# Fitting a minibinder to a helix and loop on a DUF306 protein

A helix lying beside an extended loop poses a mixed chemical problem. At this site on a DUF306 domain-containing protein from Hymenobacter, aromatic and aliphatic side chains sit among glutamines, hydroxyl groups, arginines and exposed backbone. A binder has to cover nonpolar surface while leaving each polar group either a partner or access to water.

Target sequence: MRFALSVFCLLSLLASCQRLEKNAEPAPRLENNRWMLVQVEETPVPTPSYSLSARSYLEFASADHKTSGLAPCNTYGGTYTLGSTQGTLTISGQMSTRGTCPAQALEYRYLSGLTQTVRYEITGDELRLYGPDNSLQPKLTFNLAR

Starting minibinder, 77 residues: MEKKFTYTFDGEDYEFTLDKVYDKKDNGVLAEYEYKDDDKKAYAKVFKDGDKYYLGFMFYDKDGKIVNMMLEEIEPQ

Modelled complex:
């Protein structure tokens, strides 16, 4: 009787460990992934009729803490910093090309949203960037590139 | 199209000078203005998006980094 109880306890511990491993798959990291733009403030970003052959995107390179990507009209890049508090993000020192395109207003709002970012959240494959206001609405929303 | 205008930002006046005028079929951008001095550069674009007109500003430091952006809705002239 005492040996059967010990074996049962061991089996219970093994089952717990297996459940923890199945539920411990990491969310996508912010860094070293391509994030495809899907919404700017309240405006969904459609399949690009004005970006011709490319969708806007954002990348965070962990090696040098650089941002890079394609804005609605222009290529861009700069610097990011992760804060000590989880989810804290600053995007700064941005440079871009200065071409014109039909999505000029969208690009101003996109680049402004980047520089106003103070925090981020990732849920599933969705990245949301938030500004300093008390709004629950993200400045920018992205999906992970597949 | 105005040849010059003055914009006040952060307590300073910037005199923008007309640089380019576009055909209205060219992506909705109507004009570009430029401001330069020894330490500061800025550009302004006049453009249409749907039925609205905008004046979009981009301010740069001496290294070409964007230090500020503004987008203002304007009335057509």
């Amino acid at each position: 009787m005492r040996f059967a109880l010990s074996v049962f306890c061991l089996l219970s511990l093994l089952a717990s460990c297996q459940r923890l491993e199945k539920n411990a798959e990491p969310a996508p990291r912010l860094e070293n992934n391509r994030w495809m733009l899907v919404q700017v403030e309240e405006t969904p970003v459609p399949t690009p009729s004005y970006s011709l052959s490319a969708r806007s995107y954002l990348e965070f390179a962990s090696a040098d803490h650089k941002t890079s990507g394609l804005a609605p009209c222009n290529t861009y890049g700069g610097t990011y910093t992760l804060g000590s508090t989880q989810g804290t993000l600053t995007i700064s020192g941005q440079m871009s090309t200065r071409g014109t395109c039909p999505a000029q207003a969208l690009e101003y709002r996109y680049l402004s949203g980047l520089t106003q970012t103070v925090r981020y959240e990732i849920t599933g494959d969705e990245l949301r960037l938030y500004g300093p206001d008390n709004s629950l609405q993200p400045k920018l929303t992205f999906n992970l590139a597949r | 199209m105005e040849k010059k205008f003055t914009y006040t930002f952060d307590g300073e006046d910037y005199e923008f000078t007309l640089d380019k005028v576009y055909d209205k079929k060219d992506n909705g951008v109507l004009a570009e203005y430029e401001y330069k001095d020894d330490d500061k550069k800025a550009y302004a674009k006049v453009f249409k998006d749907g039925d609205k007109y905008y004046l979009g500003f981009m301010f740069y430091d001496k290294d070409g980094k964007i230090v500020n952006m503004m987008l203002e809705e304007i009335e057509p002239q």

All structures and binding outcomes described here are computed predictions, and none is a laboratory measurement.

The site comprises the target's loop from G93 to A103 and helical residues from Q104 to T115. Below, residues numbered 93 or higher are the target's, and lower numbers are the binder's. At the start, the binder's strands face the helix through F47, D49, G56, M58, M69 and L71, while N27, V29, Y43, K65 and I66 meet the loop. Each round alters the working design, meaning the best sequence so far, and is judged against it.

## Round 1: N27→I and Y43→E

With N27→I and Y43→E on the binder, predicted binding goes down relative to the working design. In a binder loop, N27 rests against target C101 and P102, and isoleucine shifts that contact to T100 and C101. On strand 4, Y43 both hydrogen-bonds to target R98 and lies against it, whereas glutamate forms a salt bridge.

Binder E32 and K45 gain hydrogen bonds to T100, but binder K41 now sits near the similarly charged R98. That repulsion and the lost aromatic packing may outweigh the new bonds. Neither change is kept.

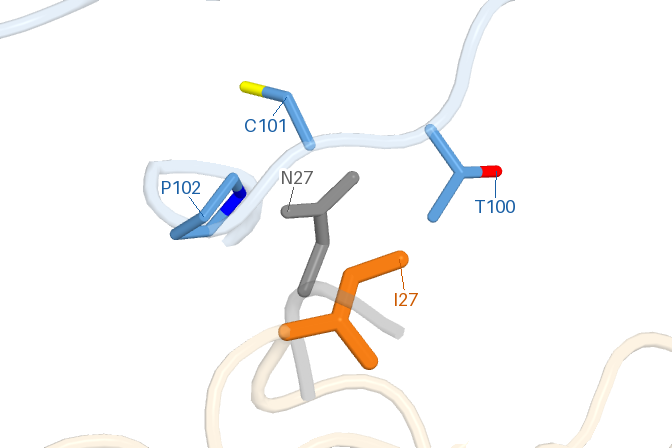
N27→I beside target T100, C101 and P102, with the old side chain gray, the new one orange and target residues blue. Only one of the repeated predictions is pictured each time, with dashes for its possible hydrogen bonds; the text follows the consensus of the predictions, so the two can differ.

## Round 2: K40→R

Set against the working design, K40→R is predicted to bind better. Neither lysine nor arginine at this strand 4 position keeps a lasting contact with the target, and both are positive, so the contacts do not explain the gain. R40 is carried forward.

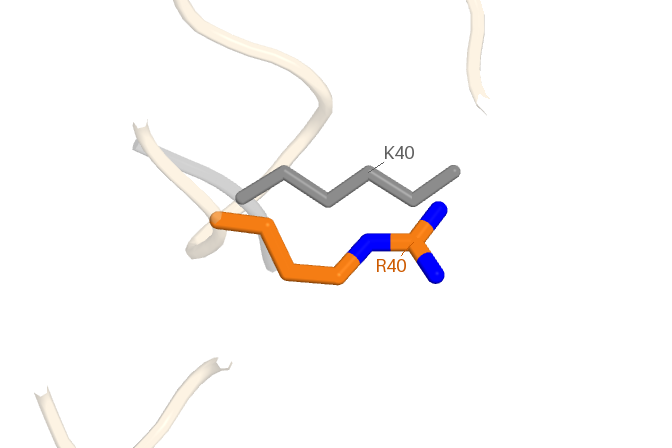
K40→R, with no target residue near enough to draw.

## Round 3: N27→V and F47→E

The calculations indicate that N27→V with F47→E strongly disfavors complex formation. The variant has no reliable placement on the target. In the working design, N27 now hydrogen-bonds to target T100, which a valine side chain cannot do, and F47 on strand 4 covers target Q104, A105 and Y108. Putting a carboxylate in place of that ring plausibly costs both packing and hydration, although the two changes cannot be separated. Both are dropped.

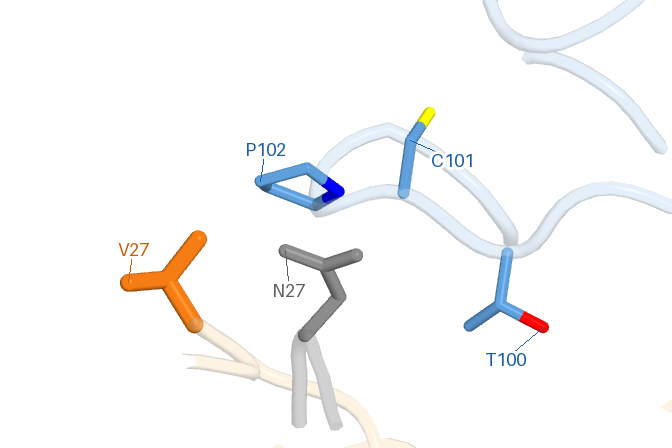
N27→V beside target T100, C101 and P102.

## Round 4: K65→E and L71→K

K65→E and L71→K on the binder send predicted binding far below that of the working design. Loop residue K65 ordinarily lies against target G93 and M95, while L71 on strand 6 fits against A105, Y108 and R109. No dependable complex emerges for the variant. Lysine at 71 would bring positive charge to a largely nonpolar contact beside an arginine, and the charge reversal at 65 may also hurt. The working design stands.

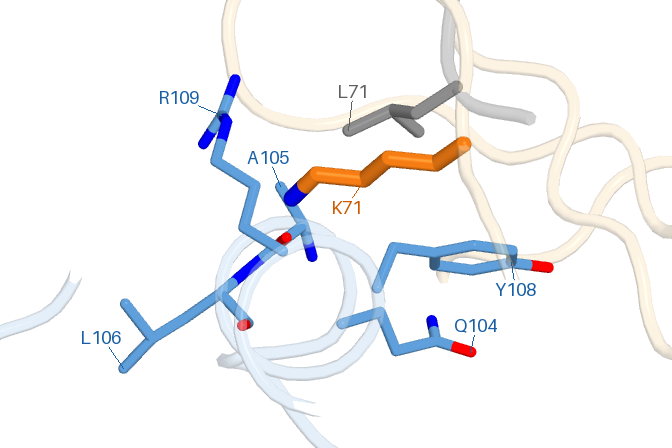
L71→K laid onto the earlier design's pose, with target Q104, A105, L106, Y108 and R109.

## Round 5: M69→N and L71→I

Compared with the working design, M69→N with L71→I is predicted to bind worse. On strand 6, M69 contacts target L111 and S112. Asparagine keeps those neighbours, adds Y108, and hydrogen-bonds to the backbone of Y108 and S112. Isoleucine at 71, however, only grazes the surface that leucine covers. Binder K45 gains a bond to the G99 backbone, while N27 loses contacts with T100 and binder Y54 leaves A105.

Leucine and isoleucine differ only in branching, so a poorer shape at 71 may be cancelling the added hydrogen bonds. Neither change is kept.

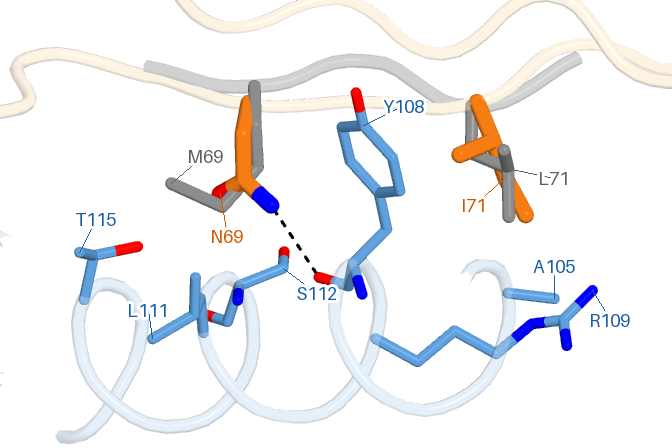
M69→N and L71→I with target A105, Y108, R109, L111, S112 and T115.

## Round 6: D19→I and K65→R

The calculations indicate that D19→I with K65→R favors complex formation. Position 19, on strand 2, has no persistent target contact before or after. R65 lies against target G93 and M95 as lysine does, preserving a long, positive side chain there. Binder N27 loses its contact with P102, and G56 its backbone hydrogen bond to Y108. These contacts offer no clear reason for the gain, and neither change can be credited alone. Both join the working design.

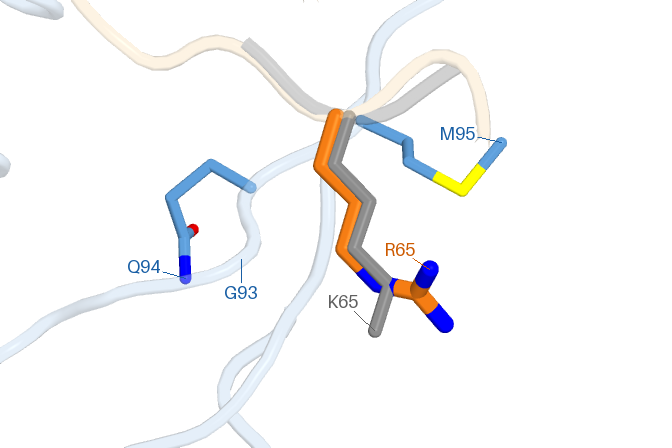
K65→R beside target G93, Q94 and M95.

## Round 7: V67→T and M69→V

With V67→T and M69→V on the binder, predicted binding rises above that of the working design. Both lie on strand 6, where position 67 makes no lasting target contact with either side chain. V69 retains methionine's contacts with target L111 and S112, adds Y108, and makes a backbone hydrogen bond to S112.

Valine is compact and well suited to strands, so it may let this strand settle closer to the helix, though T67 could contribute indirectly. Both changes are carried forward.

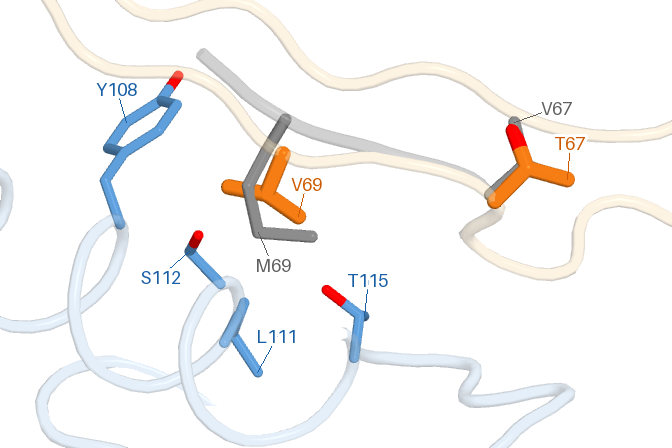
M69→V and V67→T with target Y108, L111, S112 and T115.

## Round 8: M70→Q

Against the working design, M70→Q comes out far worse in the prediction. M70, on strand 6, only brushes target Y108, yet the glutamine variant cannot be placed with confidence. So slight a contact does not explain the loss. Neighbouring side chains on a strand point in opposite directions, so methionine may support the binder's own fold behind V69 and L71. M70 stays.

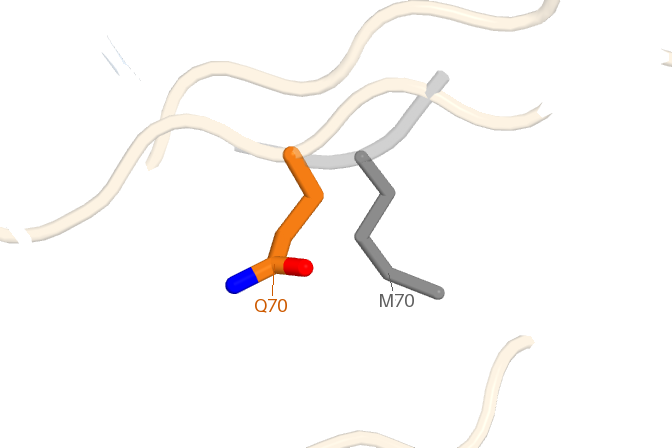
M70→Q laid onto the earlier design's pose, with no target residue close enough to show.

## Round 9: V29→Y and V69→R

By calculation, V29→Y with V69→R strongly disfavors complex formation. Loop residue V29 touches target T100, and V69 sits against Y108, L111 and S112. With both enlarged, the model finds no convincing bound arrangement. Crowding is a reasonable guess at either position, and arginine would also put a charge next to L111. Both valines remain.

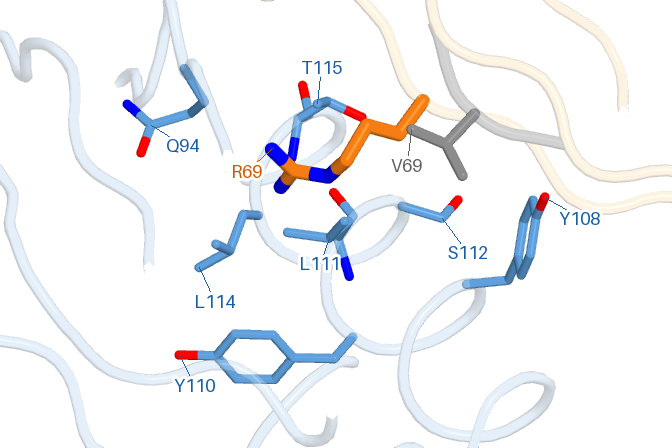
V69→R laid onto the earlier design's pose, among target residues including Y108, L111, S112 and T115.

## Round 10: Y60→F and I66→V

Y60→F and I66→V on the binder lower predicted binding sharply from that of the working design. Y60, on strand 5, has only a glancing contact with target R98. Loop residue I66 lies against Q94, and their backbones share a hydrogen bond.

The changes remove just a hydroxyl and a methyl group, yet leave no trustworthy complex. Isoleucine's bulk may steady the backbone pairing, or the tyrosine hydroxyl may matter within the binder. Neither change is kept.

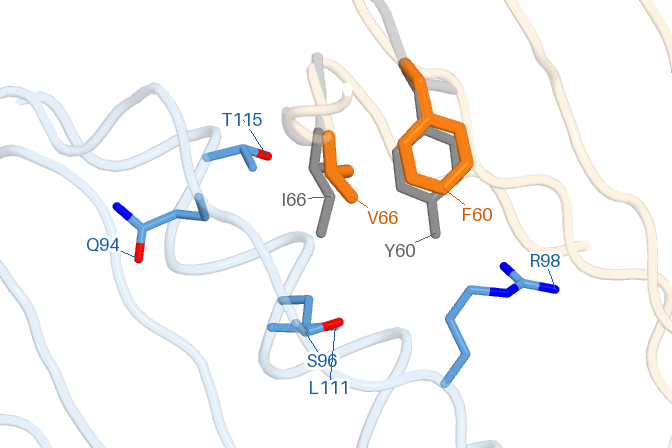
I66→V and Y60→F laid onto the earlier design's pose, with target Q94, S96, R98, L111 and T115.

## Round 11: K45→W

Relative to the working design, K45→W is predicted to bind far worse. From strand 4, K45 hydrogen-bonds to target Q104. Tryptophan gives up that bond and leans on T100, while binder D26 loses its hydrogen bond to T100 and N27 loses bonds to the T100 backbone and Q104. The large, rigid ring may fit poorly where the target's loop meets its helix. K45 is retained.

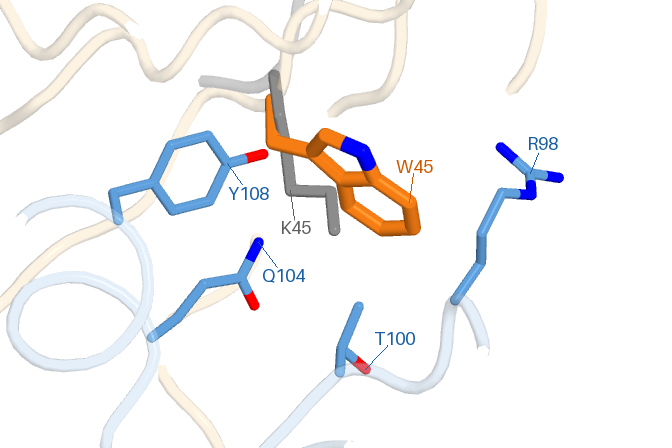
K45→W with target R98, T100, Q104 and Y108.

## Round 12: F57→V

The calculations indicate that F57→V strongly disfavors complex formation. Either side chain at this strand 5 position merely skims target Y108, so the direct contact does not explain the result. Elsewhere the interface shifts: binder D26 and N27 lose hydrogen bonds, N27 reaches P102, V29 reaches Q104, and K45 bonds to the R98 backbone. This suggests that phenylalanine helps hold the binder's shape. F57 stays.

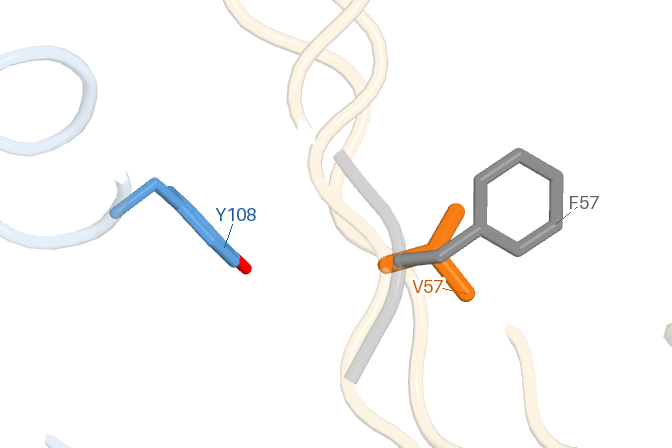
F57→V near target Y108.

## Round 13: E12→K and M58→I

With E12→K and M58→I on the binder, predicted binding is about level with the working design. Position 12, on strand 2, has no stable target contact with either charge. On strand 5, M58 spans target Y108 and L111, while isoleucine reaches only Y108. The hydrogen bonds from binder N27 and K45 to Q104 also disappear, which suggests that losing them is not enough to explain round 11. The changes are not adopted.

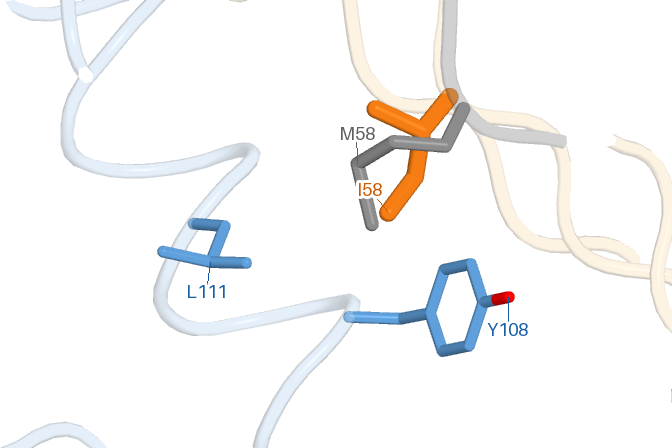
M58→I beside target Y108 and L111.

## Round 14: N27→L

Set beside the working design, N27→L is predicted to be roughly equivalent. N27 hydrogen-bonds with target T100 and Q104 and lies against T100 and C101. Leucine keeps only the packing on T100. Binder D26 also loses its bond to T100, while Y60 gains contact with R98.

Exposed hydrogen bonds compete with water, so these may be worth little overall. Their loss in rounds 11 and 12 is therefore more likely a symptom than the cause. N27 remains in the working design.

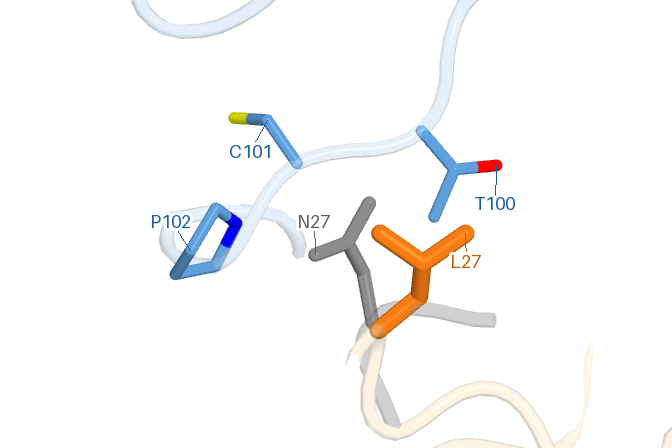
N27→L beside target T100, C101 and P102.

## Round 15: G64→D and V69→F

In the calculations, G64→D with V69→F strongly disfavors complex formation. Loop position 64 hardly meets target M95 in either form. F69 keeps L111 and S112 and extends to T115, but lacks valine's Y108 contact and backbone bond to S112. Binder G56 regains its bond to Y108 and N27 its contact with P102, while the bonds from N27 to Q104 and D49 to A105 vanish.

The ring may be too bulky for close seating, or replacing glycine may strain the loop. Both changes are discarded.

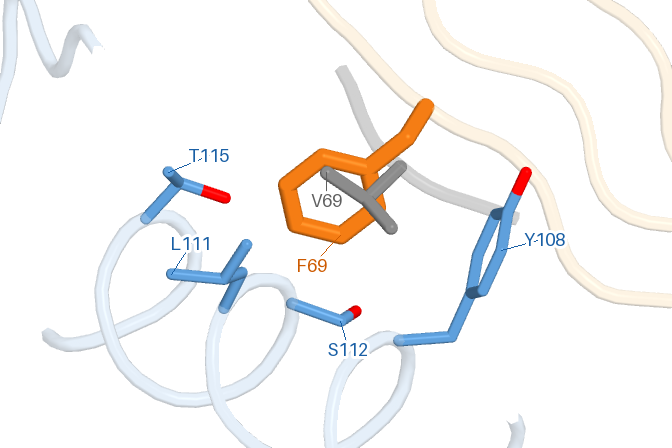
V69→F with target Y108, L111, S112 and T115.

## Round 16: I66→K and L71→Q

I66→K and L71→Q on the binder bring predicted binding far below that of the working design. They replace the aliphatic side chains that meet target Q94 and the patch of A105, Y108 and R109, and the variant's position on the target becomes uncertain. As in round 4, a polar residue at 71 accompanies a large loss, though the companion change could again be responsible. Neither is kept.

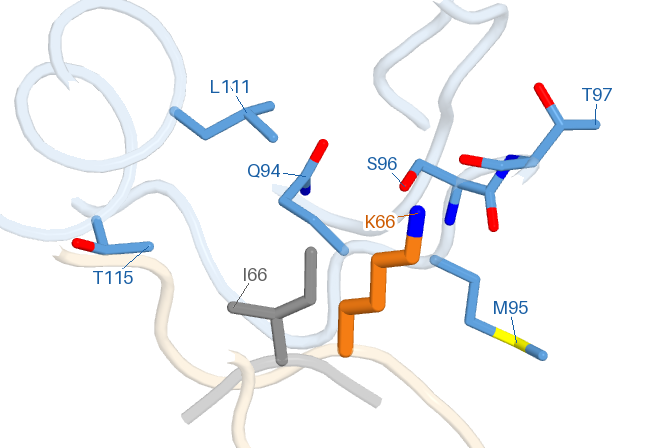
I66→K laid onto the earlier design's pose, with target Q94, M95, S96, T97, L111 and T115.

## Round 17: V69→H

Judged against the working design, V69→H is predicted to bind far worse. Histidine touches target S112 and hydrogen-bonds to T115, but gives up valine's contacts with Y108 and L111 and its backbone bond to S112. Binder D26, N27 and D49 lose hydrogen bonds too. This change isolates position 69, and suggests that a new polar bond cannot replace a snug nonpolar fit there. V69 stays.

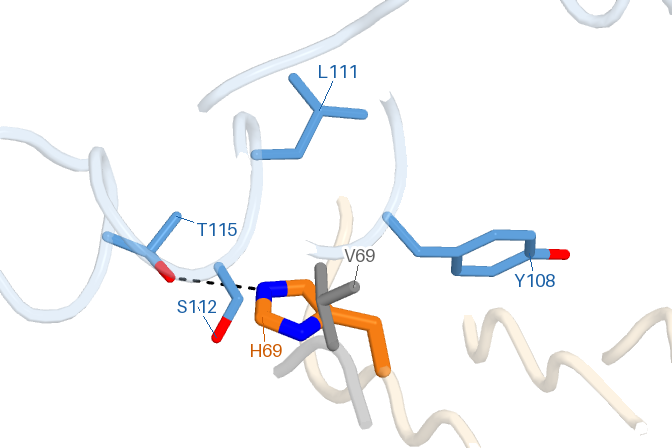
V69→H with target Y108, L111, S112 and T115.

## Round 18: D63→E

The calculations indicate that D63→E is about neutral toward complex formation. Both side chains are acidic, and both only graze target M95 from a binder loop. The extra methylene presumably has room at this edge of the interface. The working design keeps D63.

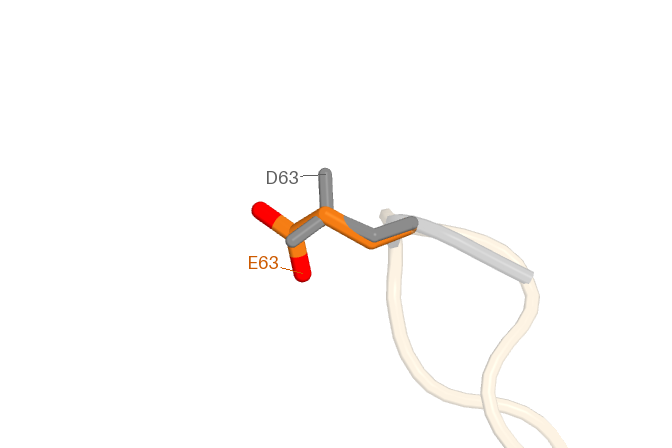
D63→E, with no target residue near enough to appear.

## Round 19: F47→M and L71→W

With F47→M and L71→W on the binder, predicted binding falls far below that of the working design. F47 and L71 share target A105 and Y108 between them, and the variant yields no reliable complex. Both replacements are hydrophobic, so shape is the likelier problem: methionine lacks the flat ring, and tryptophan needs much more room than leucine. Neither change is kept.

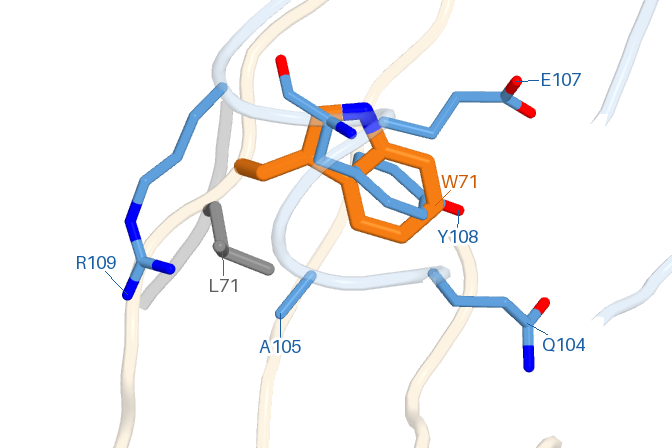
F47→M's companion change, L71→W, laid onto the earlier design's pose with target Q104, A105, E107, Y108 and R109.

## The final design: D19→I, K40→R, K65→R, V67→T and M69→V

The best design overall is the one reached in round 7. It is predicted to bind far better than the start, and its interface is modelled with confidence.

Final sequence: MEKKFTYTFDGEDYEFTLIKVYDKKDNGVLAEYEYKDDDRKAYAKVFKDGDKYYLGFMFYDKDGRITNVMLEEIEPQ

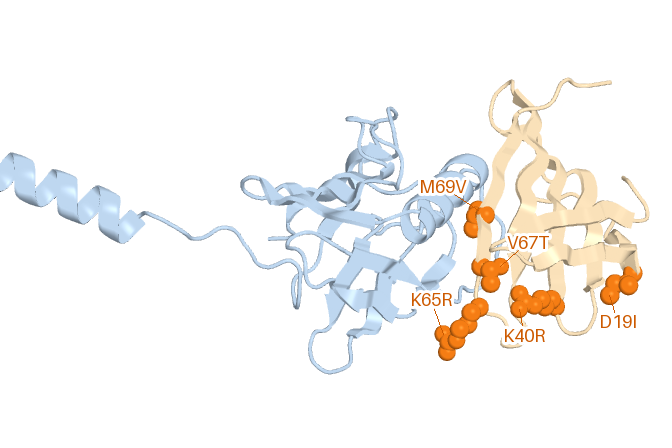
The whole final complex, with the target pale blue, the binder pale orange and side chains that differ from the start as orange spheres.

## What this target wants from a binder

The predictions favor a closely fitted nonpolar face against the target helix. Binder F47, M58, V69 and L71 surround target Y108 and extend to A105 and L111, with D49 and Y54 also meeting A105. Position 69 does best with compact valine: histidine alone is strongly disfavored, as are pairs containing phenylalanine or arginine. Phenylalanine at 47 and leucine at 71 look worth preserving, although their replacements all come with a second change. Position 58 appears to accept isoleucine.

Along the target loop, the favored design pairs the backbone of binder I66 with Q94, and places the long, positive R65 against G93 and M95, with a hydrogen bond to the G93 backbone. Aromatic Y43 covers target R98, and small V29 meets T100. The hydrogen bonds from binder D26, N27 and K45 seem more negotiable, though tryptophan at 45 is strongly disfavored.

The predictions argue against adding charge or bulk to the helix-facing patch, and against trading its packing for hydrogen bonds. They also favor keeping binder F57, M70 and R40, which affect computed binding despite having little or no contact with the target.